Mutating an antibody Fv against a Haliscomenobacter glyoxalase family protein

Target, the glyoxalase family protein: MRDQQLLTIRPELQLDTTSSTPAETFQNQTLRQVLKFQHDLLVAAFRSYIRKRHGVYKALSEKGKLDWISSSLQKDQQLRQLMAGMVIGQFTGAEWEQFAANEPEYLRRLITMLIQRLQTAAEELS

Starting Fv: VH: EVQLVQSGAEVKKPGESLKISCKGSGYYFTIYNIGWVRQMPGKGLEWMGIIFTLDSFTRYSPSFQGQVTISADKSITTAYLQWSSLKASDTAMYYCARTGPKPEDGDLELWGQGTLVTVSS VL: DIVMTQTPLSSPVTLGQPASISCRSSQSLVEGDGDILLSWLQQRPGQPPRLLIYEGSKRLSGVPDRFSGSGAGTDFTLKISRVEAEDVGVYYCMQSYAFPLTFGGGTKVEIK

In silico complex, binder last:
Amino acid sequence: MRDQQLLTIRPELQLDTTSSTPAETFQNQTLRQVLKFQHDLLVAAFRSYIRKRHGVYKALSEKGKLDWISSSLQKDQQLRQLMAGMVIGQFTGAEWEQFAANEPEYLRRLITMLIQRLQTAAEELS
Amino acid sequence: EVQLVQSGAEVKKPGESLKISCKGSGYYFTIYNIGWVRQMPGKGLEWMGIIFTLDSFTRYSPSFQGQVTISADKSITTAYLQWSSLKASDTAMYYCARTGPKPEDGDLELWGQGTLVTVSS
Amino acid sequence: DIVMTQTPLSSPVTLGQPASISCRSSQSLVEGDGDILLSWLQQRPGQPPRLLIYEGSKRLSGVPDRFSGSGAGTDFTLKISRVEAEDVGVYYCMQSYAFPLTFGGGTKVEIK
């Protein structure tokens, strides 16, 4: 089954349901772990996005590069949909149901965490 | 210089409100998140909660949910901890701490100098 | 909540001798990618805490190599190979695996 195969290659998830809300559990367990699992591919996709805009990113200051990463994911719907899909595509069926039950909140969390992850990895993007 | 600078010590009476601040400087503020930690006199450390500085999303320790408000103003790179009605048991040192090296891992890399809050009747 | 149990409460040590601090968590702190979400903090007298070790064993830049972290699963150790006068203070383990973040009770290292 797809979900079992995903859990075999994804990090083990230990859900703390005794003291956490579902949103806290989803962010701590699902989003954090899937973003870590997908890191190399997410970086590769963003590097491809940078290359299509030949020279623009490279010419920016360090602060300008961080601003550009944030604004690209906030303003470019096609990029955001692609990269969010690369993360969501790693969800189990149960994880998808939880995500879909409050998609605006979880998508906002996903995009925020993705932006911060890419900004922290800015040296990998050059 | 990369630092967190907190507002000065406070002496208050029970029932008064208080808002203390934590200003981050020398780094890109919204990459990292800001947590608040209480240290009661002679005691260990207690995590109060965290604010995700990019979008102001907050998480509280269950022990502090409803007892305090954590907020931030990213335009002036400042996080806040706020009480609507102080109790004598709120007497403690309060630290802000910035996440890192990997913000998503929640380690507390950079610490403010602390704000001593004294609440006495 | 993940309970962090720290021993000993106090560790008086002769200058230049090793110190060893133990931390045990009530559940595994190892994430699926192998990352260990356990850190060690030092609090010198009258000062804020300072991060020494993250991910179980990684020293933060500027931390002397006499500090080392080790451990797996639920059992973690901070070692100071040769204690110096500046190492006096209270050491805390902390987990960031799950909200709420929790700390060990602290271990006071002092020179005897």

The site was largely helical. The heavy chain (HC) lay against target R108 through T120 and reached E24, K36 and the area around L66. The light chain (LC) met target Q14, N28, R32, Q33 and K36. Acidic binder side chains faced several of the site's arginines and lysines.

All structures and binding changes were computed predictions, with no measurement to confirm them. Numbering runs sequentially along each chain rather than by an antibody scheme, and residues without an HC or LC label belong to the target.

Round 1. HC D55E/LC E31H scored far below the starting design. HC D55, in CDR-H2, had formed salt bridges with R108 and R109 and a hydrogen bond to T112, while LC E31, in CDR-L1, had paired with R32 and K36. The variant could not be placed reliably on the target. Glutamate may have overshot aspartate's position, and histidine removed a complementary charge, but these effects could not be separated.

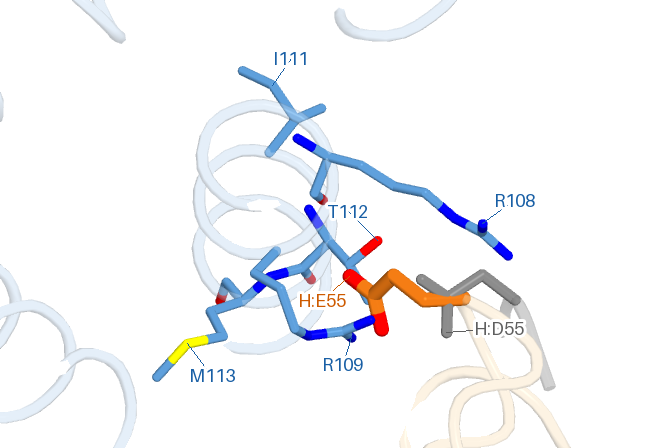
HC D55E laid onto the earlier pose near R108, R109 and T112, with the old side chain gray, the new one orange and target residues blue. These views use one predicted model apiece and draw its polar contacts as dashes; a bond that most other predictions lack is treated as absent in the text.

Round 2. HC L54F/D55E was expected to be a much weaker binder than the start. HC L54 had rested against T112 and I115, beside the charged contacts of HC D55. No dependable binding mode emerged. A phenyl ring may have crowded that surface, though the glutamate shared with round 1 was also a suspect.

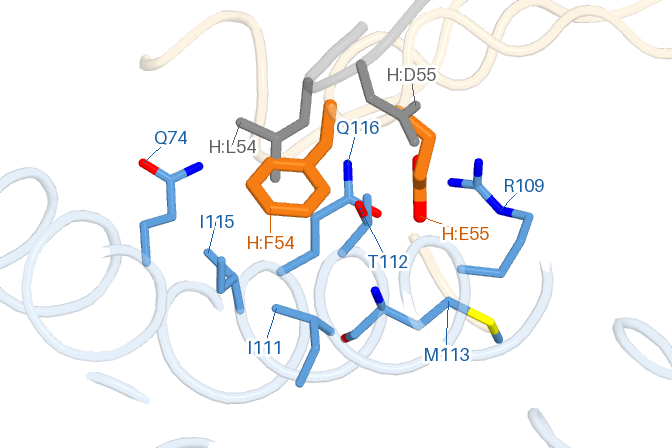
HC L54F/D55E overlaid on the earlier pose, with R109, T112, I115 and Q116.

Round 3. HC N33D/F57D was computed to be highly unfavorable. HC N33, in CDR-H1, had hydrogen-bonded to Q116, and HC F57, in CDR-H2, had lain against R109. The new complex was too uncertain to interpret. Aspartate offers neither an amide's hydrogen-bond donor nor a broad face for arginine to lie on, and either loss could have mattered.

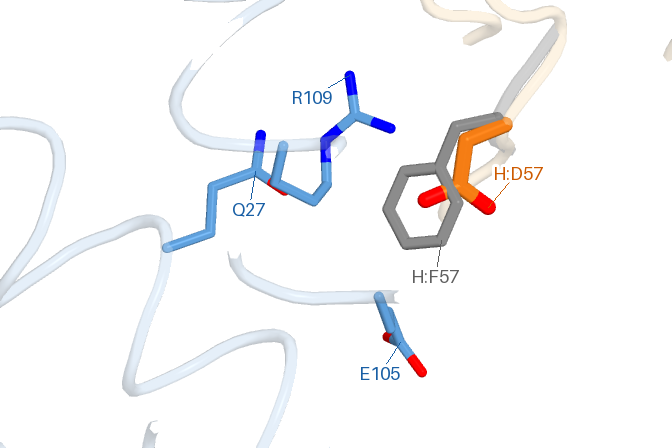
HC F57D superimposed on the earlier pose, with Q27, E105 and R109.

Round 4. HC I31F/D105E also scored far below the start. HC I31 had nestled against L66 and Q119, with its backbone bonded to Q116, and HC D105, in CDR-H3, had paired with K36. Both mutations kept the general chemistry while adding size, so crowding was plausible, but there was no trustworthy pose in which to check it.

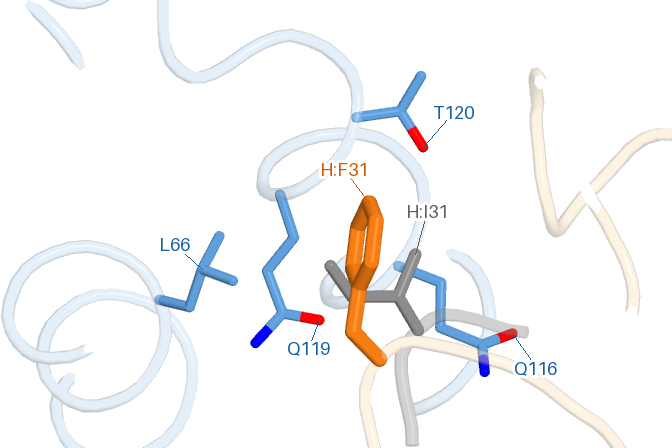
HC I31F with target L66, Q116, Q119 and T120.

Round 5. For HC R59L/LC F99S, much weaker binding was expected. HC R59 had made a salt bridge with E24, and LC F99, in CDR-L3, had leaned on N28. Leucine offered the carboxylate no polar partner, and serine gave up the aromatic surface. Either might explain why the model found no convincing placement.

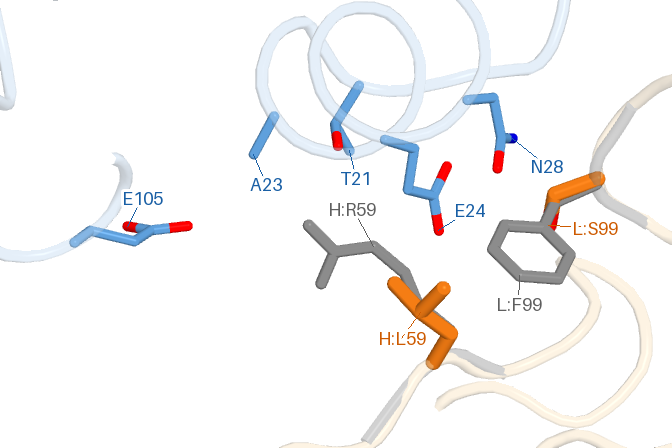
HC R59L/LC F99S laid onto the earlier pose, with A23, E24 and N28.

Round 6. HC K102P/D105N scored above the start and became the running best. HC K102 had made no lasting contact, and the proline only grazed R117. HC N105 exchanged the aspartate's salt bridge for a faint contact with K36. HC P103 gained packing against Q116, while LC Y97 lost its bond to the Q14 backbone and LC F99 left N28. These contacts did not readily explain the gain. Proline may have stiffened CDR-H3, or removing a lysine near R117 may have eased repulsion.

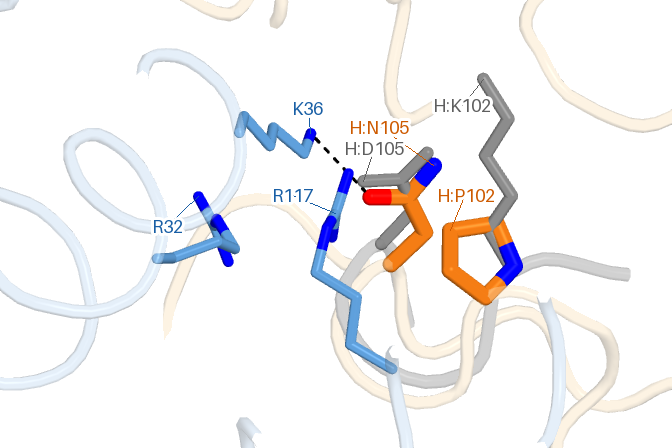
HC K102P/D105N beside target R32, K36 and R117.

Round 7. HC F57T/LC E31Y was computed to be strongly unfavorable against the new running best. The mutations removed the ring lying on R109 and the carboxylate that paired with R32 and K36 and hydrogen-bonded to Q33. The resulting pose was unreliable. Threonine was perhaps too small, and a neutral tyrosine poorly suited to the basic patch.

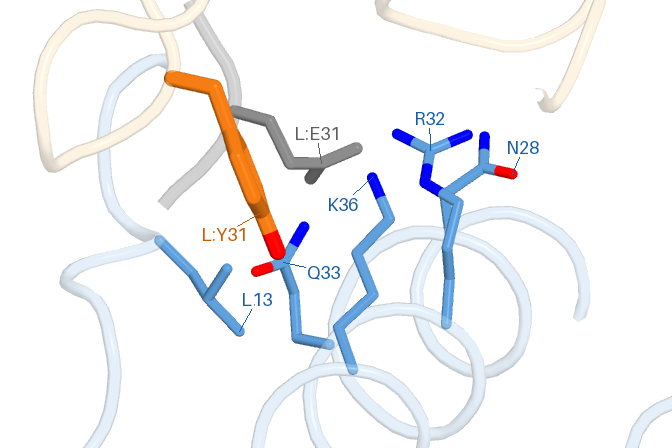
LC E31Y overlaid on the earlier pose, with R32, Q33 and K36.

Round 8. LC G32I/L37W scored far below the running best. LC G32 had only brushed P11, E12, L13 and Q33, whereas isoleucine packed against P11. Tryptophan turned the slight contact of LC L37 with R32 into real packing, and LC D35 gained packing against K36. The added contacts did not account for the loss, though strain from replacing a loop glycine or fitting a bulky indole was possible.

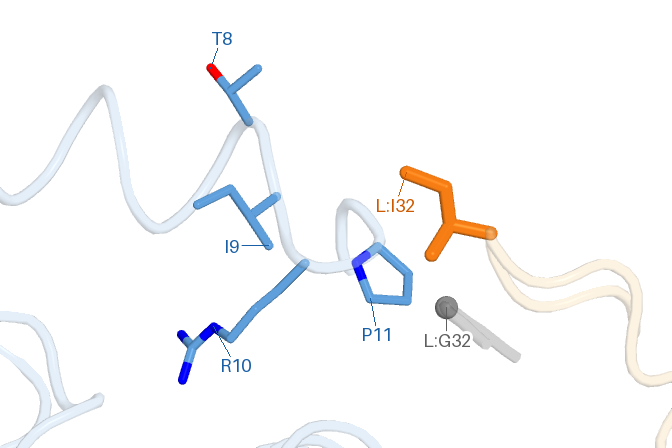
LC G32I with target T8, I9, R10 and P11, the old binder laid onto the new pose.

Round 9. HC Y32T/LC S28G was expected to be a far weaker binder. HC Y32 had rested on T120, and LC S28 had no consistent partner. With no credible complex, the cause stayed unclear. Threonine's branching or glycine's flexibility might have disturbed the corresponding CDR1 loop.

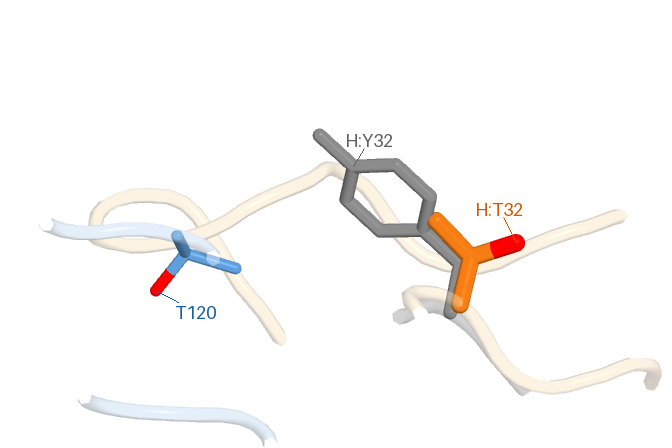
HC Y32T superimposed on the earlier pose, with T120.

Round 10. HC F57D/LC E31L scored far below the running best. The ring against R109 and the acid facing R32 and K36 were again removed together, and again no pose could be trusted. Leucine could replace none of the polar bonds of LC E31, and offering R109 an aspartate did not rescue the pair.

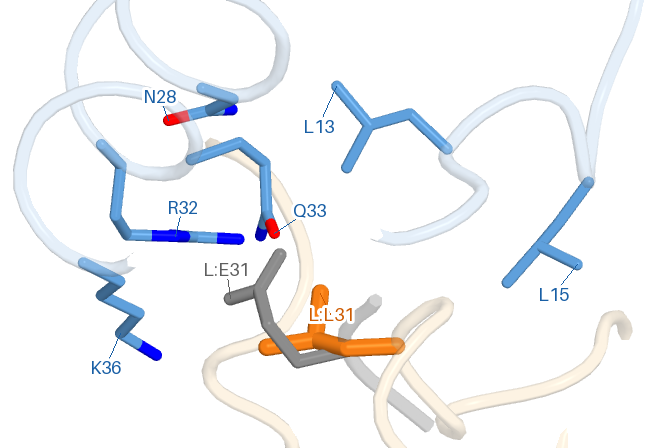
LC E31L laid onto the earlier pose, with L13, R32, Q33 and K36.

Round 11. HC T30Q/LC D33Y was computed to be very unfavorable. HC T30 had bonded to Q116 through its backbone, and LC D33 had formed a salt bridge with K36. The variant's placement was uncertain. Losing the charge pair was the more direct explanation, although glutamine could also have shifted the CDR-H1 backbone.

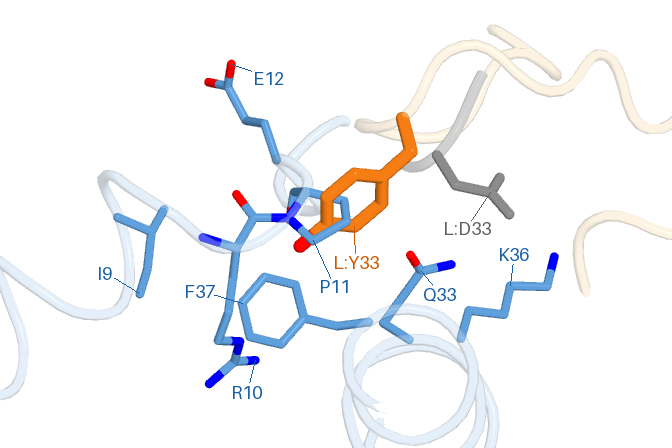
LC D33Y overlaid on the earlier pose, with P11, Q33, K36 and F37.

Round 12. Weaker binding was expected from HC Y32W/P101M. Both new side chains packed against T120, as the old ones had. Elsewhere, HC P103 lost its packing with Q116, as did LC E31 with K36, suggesting that the larger residues or the loss of proline's constraint displaced neighboring loops.

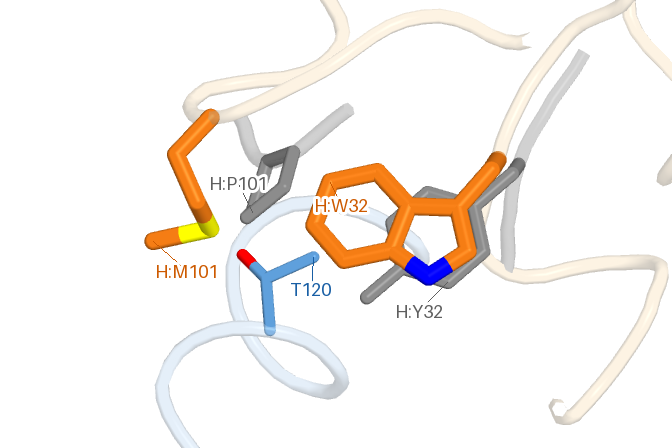
HC Y32W/P101M next to target T120.

Round 13. HC R59S/LC L37I was computed to be favorable, and both mutations were carried forward. By this stage HC R59 only packed against E24, without its original salt bridge. Serine kept that contact and added a hydrogen bond. The faint contact at LC 37 moved from R32 to K36, HC F57 gained packing with A23, and the LC F99 backbone bonded to S20. A small hydroxyl side chain may have allowed a closer fit while satisfying E24, as the leucine of round 5 could not, but neither mutation was tested alone.

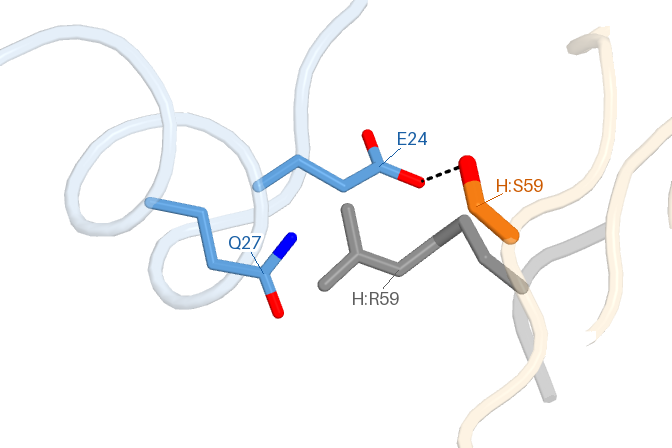
HC R59S with target E24 and Q27.

Round 14. HC N33T/D55S scored far below the updated running best. HC N33 had bonded to Q116, and HC D55 had paired with R109 and bonded to T112. No reliable complex was obtained. Both replacements could still form hydrogen bonds, but they may have lacked the reach, and serine carried no charge.

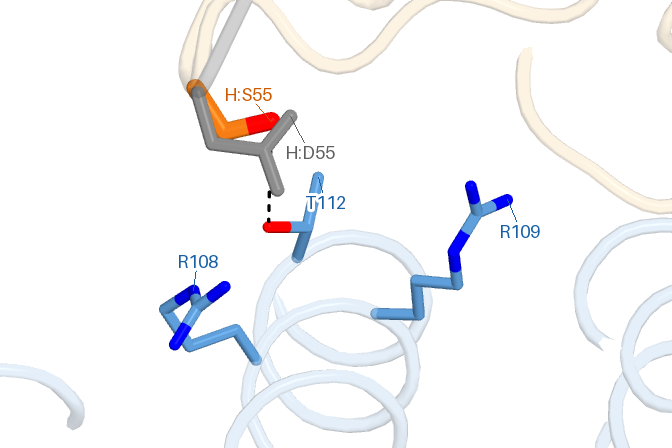
HC D55S beside target R108, R109 and T112.

Round 15. HC G106Y/LC I37L was expected to be a much stronger binder and became the running best. HC G106 had made no persistent contact, whereas tyrosine hydrogen-bonded to Q27 and N28 and lay against N28. The restored LC L37 only skimmed R32 and K36. HC N105 gained a bond to K36, framework LC D1 bonded to the S19 backbone, and LC E31 gained packing with R32 while losing its bond to Q33. Tyrosine, apparently filling unused space beside the target's amides, was the likelier source of the gain, though the reversion could have contributed.

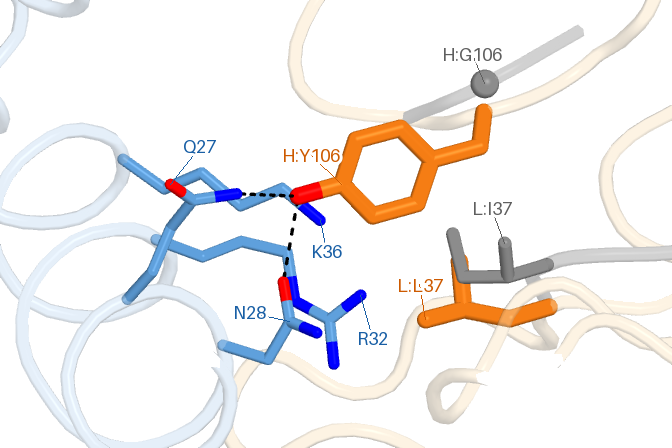
HC G106Y/LC I37L with target Q27, N28, R32 and K36.

Round 16. HC N33D/LC F99L was computed to be strongly unfavorable. HC D33 kept the hydrogen bond to Q116, and LC L99 kept the backbone bond to S20 but lost the ring's contact with E24. HC I31 came away from T120, and the bonds from HC N105 to K36 and HC Y106 to N28 disappeared. The new charge or the smaller side chain may have unsettled the adjacent CDR-H3.

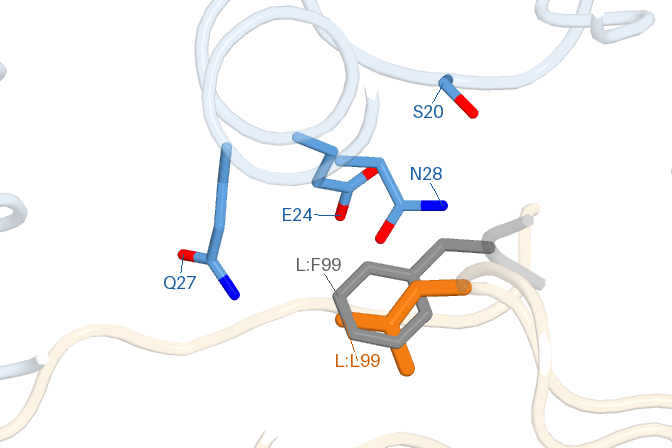
LC F99L with target S20, E24, Q27 and N28.

Round 17. HC Y32P/LC S28M scored about level with the running best, which was retained. HC Y32 had by now only grazed Q116, and LC S28 had only grazed Q14. Neither replacement made a lasting contact. HC I31 traded T120 for packing with L66 and a backbone bond to Q116, while HC P103 lost packing with T120 and LC E31 with Q33. Both mutated positions appeared tolerant in this background, despite the result with other residues in round 9.

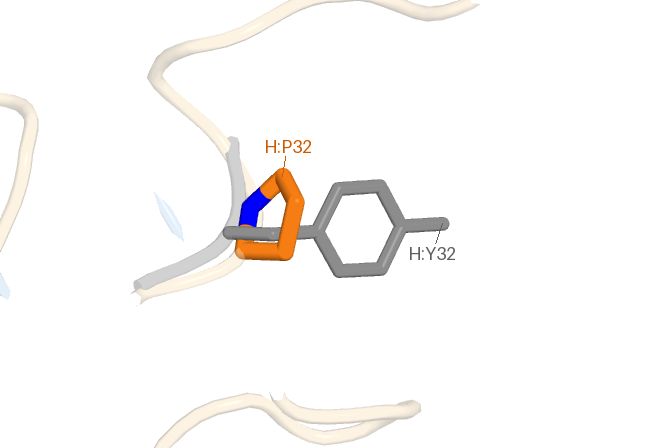
HC Y32P, with no target residue near enough to be drawn.

The overall best was the round 15 design, which scored far above the start and had a confidently modelled interface. It carried HC R59S/K102P/D105N/G106Y, with the LC back at its starting sequence.

Final Fv: VH: EVQLVQSGAEVKKPGESLKISCKGSGYYFTIYNIGWVRQMPGKGLEWMGIIFTLDSFTSYSPSFQGQVTISADKSITTAYLQWSSLKASDTAMYYCARTGPPPENYDLELWGQGTLVTVSS VL: DIVMTQTPLSSPVTLGQPASISCRSSQSLVEGDGDILLSWLQQRPGQPPRLLIYEGSKRLSGVPDRFSGSGAGTDFTLKISRVEAEDVGVYYCMQSYAFPLTFGGGTKVEIK

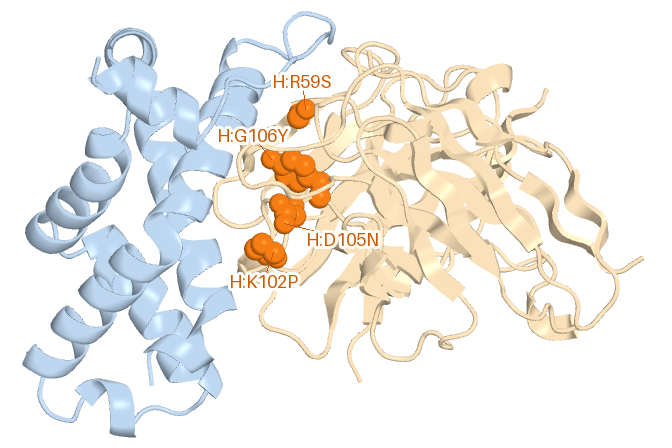
The whole final complex, with the target pale blue, the binder pale orange and side chains that differ from the start as orange spheres.

The predictions favored acidic side chains at the target's basic patches: a short aspartate at HC 55 for R108 and R109, LC E31 for R32 and K36, and LC D33 and LC D35 also facing K36. They favored a neutral amide at HC 33 for Q116, aliphatic residues at HC 31 and HC 54 along the helix from T112 to T120, and aromatic rings at HC 57 and LC 99 against R109 and E24, respectively. HC Y28, near L66, and LC Y97, near Q14, also carried the modelled interface but were never varied.

The higher-scoring designs added a small polar residue at HC 59 for E24, proline at HC 102 together with asparagine at HC 105, and a tyrosine at HC 106 reaching Q27 and N28. The predictions disfavored lengthening or neutralizing HC D55, removing the acids at LC 31 and LC 33, replacing HC N33, HC F57 or LC F99, and adding bulk where residues already met the target. Since mutations came in pairs, each single-position preference remained an inference.